Target, the regulatory protein RecX from Bacteroidota: MELNQDQKIAYDKAAFLCSRSEHCSSEIQEKLKVWGLPAEDSEPVIEKLIAEKYLDDERFARAYAKDKFRFNHWGKQKIAFMLRSKNIPSEITGLALEEIEDEGYLEVLRRLMTDKEKSIKAKDQYDKRNKLMRFAMGRGFESSQIYAVLKELGI

Starting binder, a 67-residue minibinder: SEEELKEELEEIDKIQDKIGELFLKLNAGGEEMSEEEIEEAKRELAEAIETEEELEEKFMKHLMSQQ

Predicted complex (target, then binder):
């Protein structure tokens, strides 16, 4: 597919961004809009970026999930919510989250809550429990697993 | 400075607390909320998490520049 001059300029700018870090299709679509490319002209640019492997939403989702879990200690609920907001299909989101192993996932949650308990200021056990629940929910962990860890901590 | 890093961590903590509130609201309140209220809460949640991502990135860049 041949791109017109404006599309070619936008393609080059987007390819440069993609070469420096992973992006998803919806992020690049937004940048094309901000750069002034008409919506009907954007789709061929996106298609070319995908064909030349600058964009791959599954590759993006896998890297995003891995990075947010590994470096930011986000739970799956938060990762999935953000992938959804970036228009990543639920099937691809599921594949990305599968790379997070169950035992390591629970161990991260356990460590986060144990460490947080050391610094939490609460007036009683109920207040401490609620504050720990809110903390772990803010990291995006599922309530069933949070309850299990609270039980392990004797809270 | 160390004081600036502490302030950045406090901002992150505040936004994480708001995110926790929104997740609890959405998980518990779905049947008690209108579709409009649900969509607004989802919009707020997405915005809060985007803000958290920016704050975390800023903090990490700031921390690395002082090492």

The site is mostly helical. On the target, W74, F81, M82 and M137 offer nonpolar surface, and K68, K78, R134 and R139 carry positive charge. The binder meets it with helices 1 and 2. All structures and effects here come from computation, not experiment. Each design mutates the baseline, the best binder so far.

## Design 1

Q: Is L24M predicted to enhance affinity, reduce it, or be neutral?

A: Enhance it. In helix 1, L24 rests against target M137, while methionine also reaches M133 and R134. The longer, flexible side chain probably covers this patch better. L24M enters the baseline.

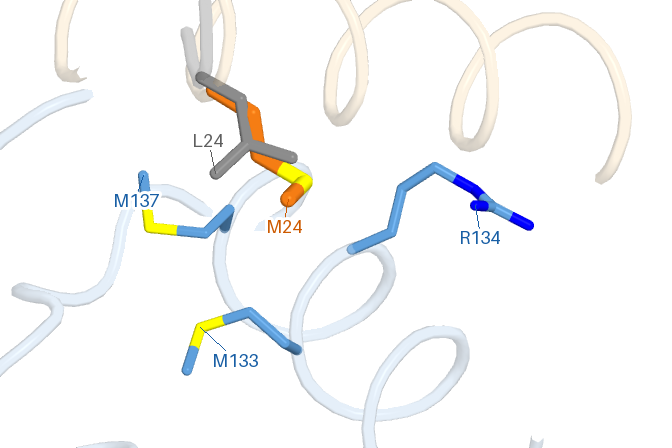
L24M beside target M133, R134 and M137, with the old side chain gray, the new one orange and target residues blue. Only one of the repeated predictions is pictured each time, with dashes for its possible hydrogen bonds; only those that persist from model to model count as bonds in the text.

## Design 2

Q: Can M24K+E50G out-bind the baseline?

A: No, it is predicted to fall far short. Lysine keeps only target M137, and the binder's D17 loses its salt bridge to target R134. In helix 2, E50 only grazes target M82, and glycine makes no lasting contact. Positive charge near R134 or a glycine-loosened helix could each be responsible.

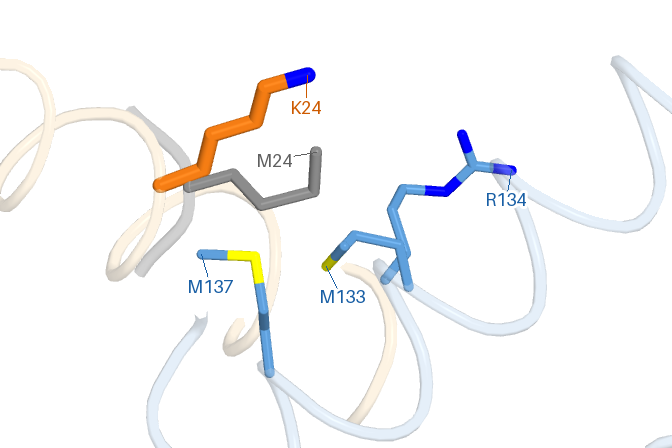
M24K with target M133, R134 and M137.

## Design 3

Q: Does predicted binding rise after E53M?

A: Yes, it rises. E53, in helix 2, hydrogen-bonds to target Y64, forms a salt bridge with K68 and lies against W74. Methionine keeps only W74, while the binder's F23 and E50 gain packing on target F81 and M82. A nonpolar partner for the tryptophan seems worth more than the polar bonds. E53M joins the baseline.

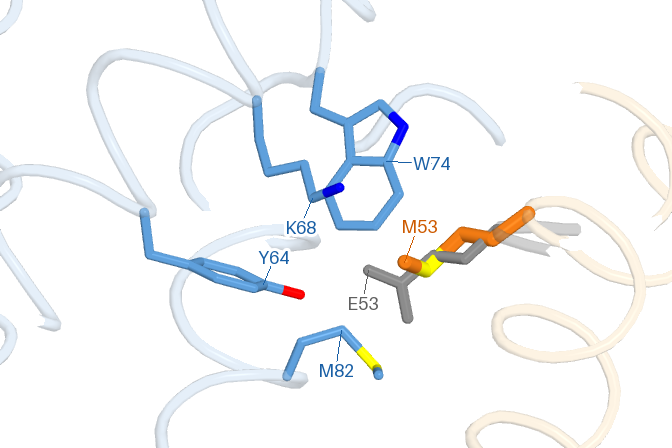
E53M with target Y64, K68, W74 and M82.

## Design 4

Q: Is F23H likely to be positive, negative or null for affinity?

A: Strongly negative, most likely. From helix 1, F23 nestles among target Q77, K78, F81 and M137. With histidine, the complex cannot be modelled reliably, so its contacts are unknown. A smaller, polar ring presumably suits this greasy pocket poorly.

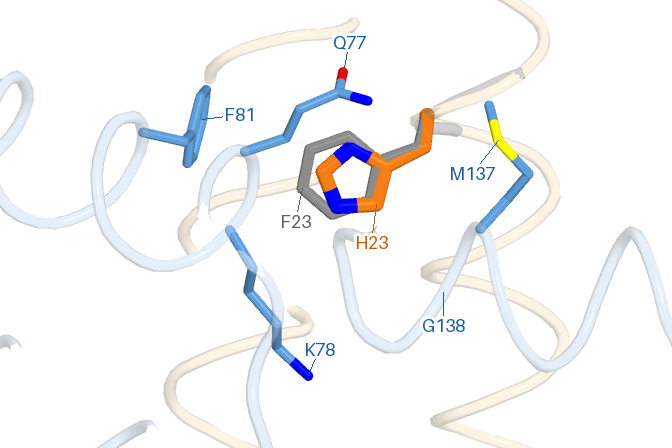
F23H, overlaid on the baseline pose, with target Q77, K78, F81, M137 and G138.

## Design 5

Q: True or false: I49E would boost predicted affinity?

A: False; it drops sharply. I49, in helix 2, sits against target W74, K78, F81 and M82, and the glutamate variant finds no convincing placement. Burying a charge among these largely nonpolar surfaces is probably too costly, even near a lysine.

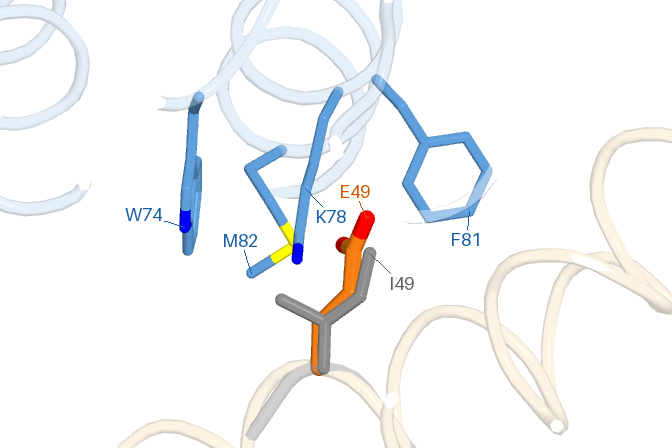
I49E, overlaid on the baseline pose, with target W74, K78, F81 and M82.

## Design 6

Q: What is E52D expected to do to target engagement?

A: Probably weaken it greatly. Both acids form a salt bridge from helix 2 to target K78, and the binder's Q16 and E56 even gain polar bonds, so the contacts do not explain the drop. Aspartate's shorter reach or lower helix propensity may matter.

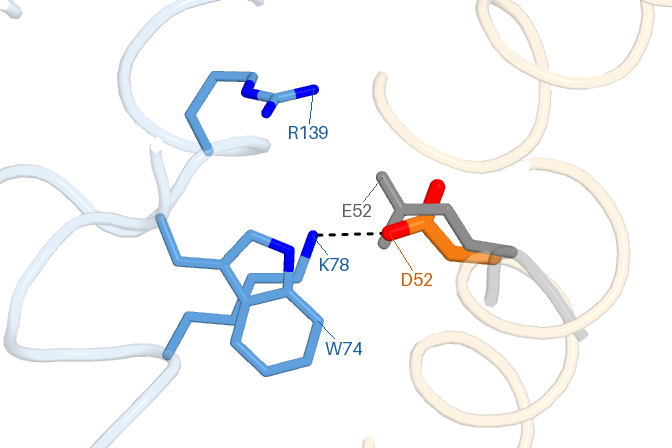
E52D with target W74, K78 and R139.

## Design 7

Q: How does M53N classify: enhancing, reducing or neutral?

A: Strongly affinity-reducing, by prediction. Asparagine trades packing on target W74 for a hydrogen bond to K68, and the binder's N27 lets go of target Q77. As with glutamate, bonding to K68 seems a poor substitute for methionine against the ring.

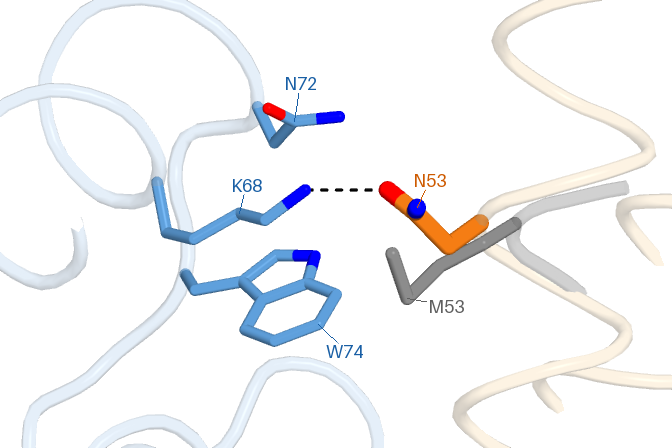
M53N with target K68, N72 and W74.

## Design 8

Q: Can I19M+L45A bind more tightly than the baseline?

A: No, its modelled binding is far weaker. Position 19, in helix 1, shifts from target G138 to K78. Position 45, in helix 2, still touches target F81, though alanine offers less surface. The binder's F23 also loses target Q77. Either mutation could be disturbing the fit.

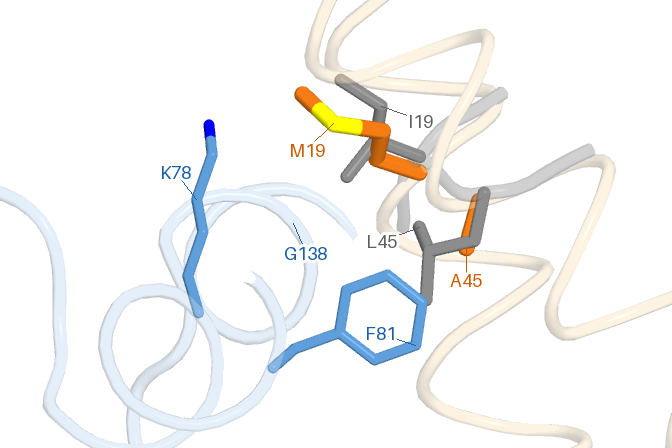
I19M+L45A with target K78, F81 and G138.

## Design 9

Q: Does computed binding rise with G20Y?

A: No, it falls steeply. G20, in helix 1, just brushes target R134, M137 and G138. Tyrosine presses against R134 and M137, but the binder's F23 loses target Q77 and F81. The bulky ring probably wedges the helix out of position.

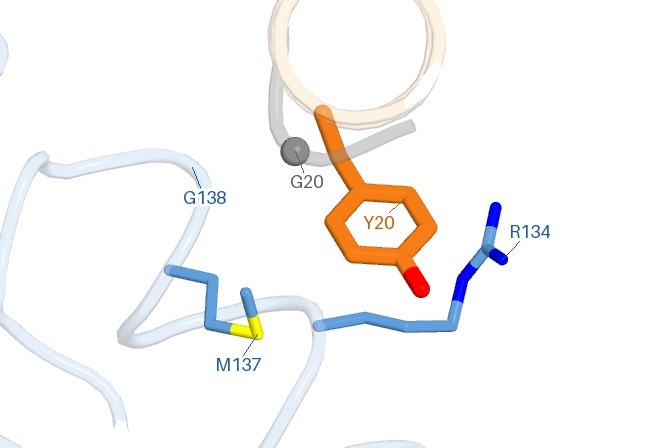
G20Y with target R134, M137 and G138.

## Design 10

Q: How does I19N rate for affinity: positive, negative or null?

A: Very negative, the prediction says. Isoleucine lies against target G138, whereas asparagine only skims G138 and K78. Glycine leaves the target's backbone exposed, and a shorter, polar side chain likely covers it poorly.

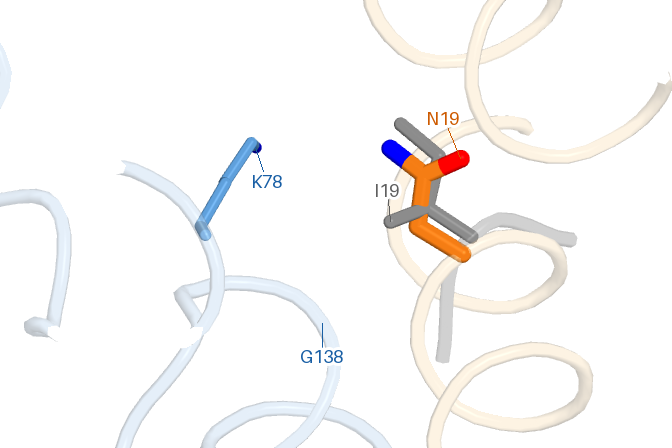
I19N with target K78 and G138.

## Design 11

Q: True or false: L45Q would raise affinity?

A: False; predicted affinity goes far down. Glutamine still touches target F81, but the binder's K42 no longer does. Together with the alanine variant, this suggests that the ring prefers a sizeable nonpolar neighbor.

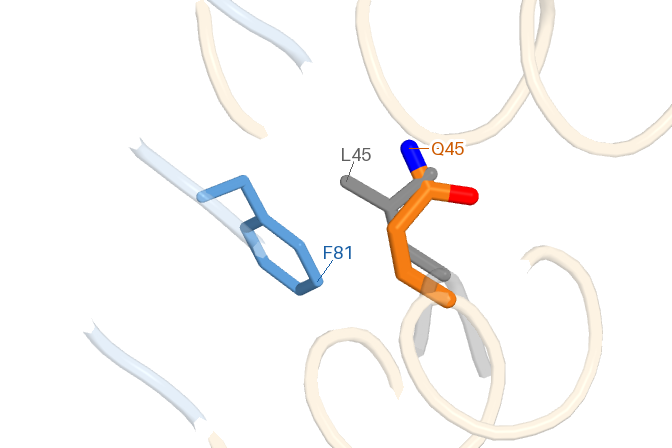
L45Q with target F81.

## Design 12

Q: What does E21S+A46K predict for target engagement?

A: Probably stronger engagement. In helix 1, serine gives up E21's salt bridge and packing with target R134. In helix 2, lysine keeps A46's contact with target F81 and extends to S85. Its long hydrocarbon stem may add useful packing, but neither mutation is tried alone, so the credit cannot be divided. Both enter the baseline.

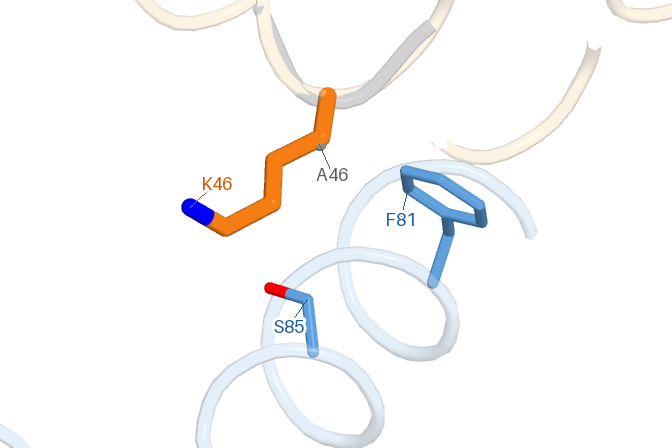
A46K with target F81 and S85.

## Design 13

Q: Does E32S enhance or reduce predicted affinity, or is it neutral?

A: Neutral. Neither glutamate nor serine at this helix 1 position makes lasting contact with the target, which likely explains the indifference. The baseline keeps E32.

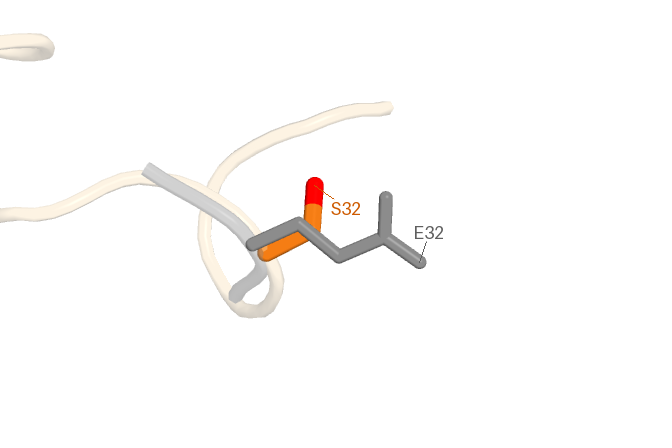
E32S, with no target residue near enough to draw.

## Design 14

Q: Can N27Q out-bind the baseline?

A: No, the prediction is roughly a tie. The longer amide moves this helix 1 hydrogen bond from target Q77 to S143, apparently an even exchange. N27 stays.

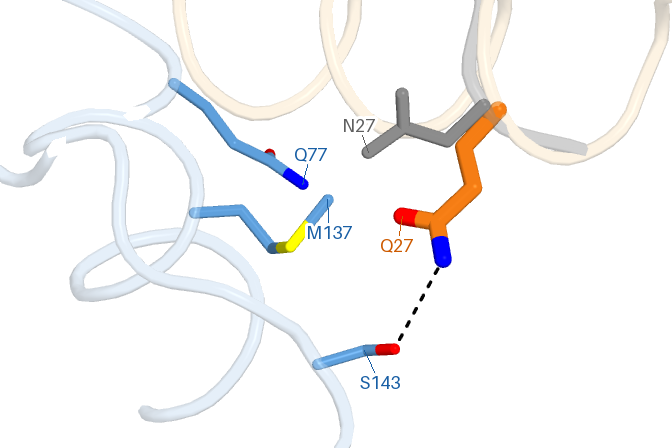
N27Q with target Q77, M137 and S143.

## Design 15

Q: Does modelled binding rise after E52I?

A: No, it falls a long way. Isoleucine loses the salt bridge and hardly reaches target K78, and a new bridge from the binder's E56 to target R139 does not compensate. Since aspartate also fares badly, this position seems to need both glutamate's charge and its length.

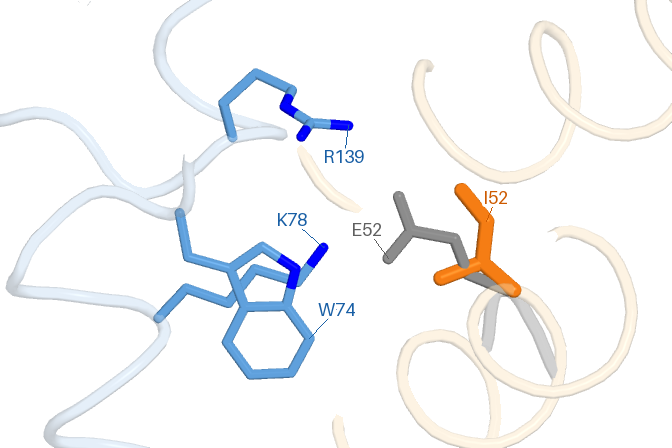
E52I with target W74, K78 and R139.

## Design 16

Q: Is G20A+M60E positive, negative or null for predicted affinity?

A: Null, most likely. Alanine settles against target R134 and M137, which glycine only brushes, and the binder's D17 and S21 gain hydrogen bonds to R134. However, the binder's F23 loses target F81 and M137, so gains and losses may cancel. Position 60, in helix 2, stays clear of the target either way. Neither mutation is kept.

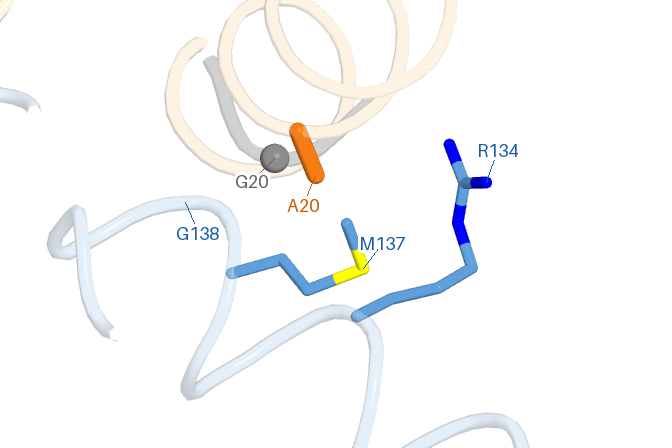
G20A with target R134, M137 and G138.

## What the target wants

The best binder is design 12, carrying E21S+L24M+A46K+E53M, and it is predicted to bind far better than the start.

Final sequence: SEEELKEELEEIDKIQDKIGSLFMKLNAGGEEMSEEEIEEAKRELKEAIETEMELEEKFMKHLMSQQ

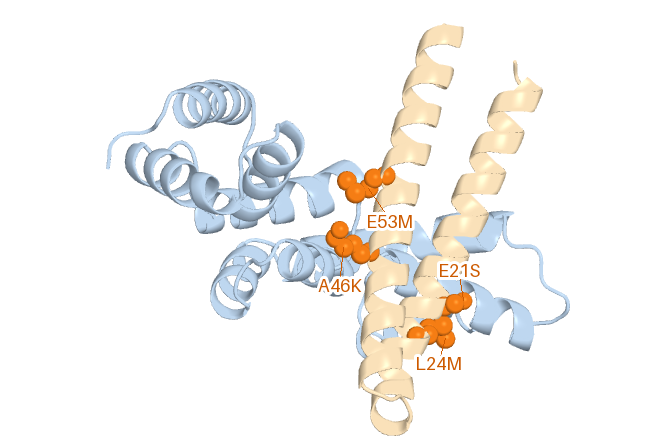
The final complex, with the target pale blue, the binder pale orange and side chains that differ from the start as orange spheres.

The predictions favor a nonpolar core, with the binder's F23, L45 and I49 gathered around target F81 and its I19 against target G138. They favor methionine at binder positions 24 and 53, facing target M137 and W74 respectively.

Around that core, they favor glutamate at 52 to pair with target K78. The binder's D17 bridges to target R134, though it is never mutated, and either amide serves at 27. S21 and K46 are supported only as a pair.

The predictions argue against polar or charged replacements at 19, 23, 45, 49 and 53, a shorter acid or isoleucine at 52, and bulk at 20, where only glycine or alanine appears to fit.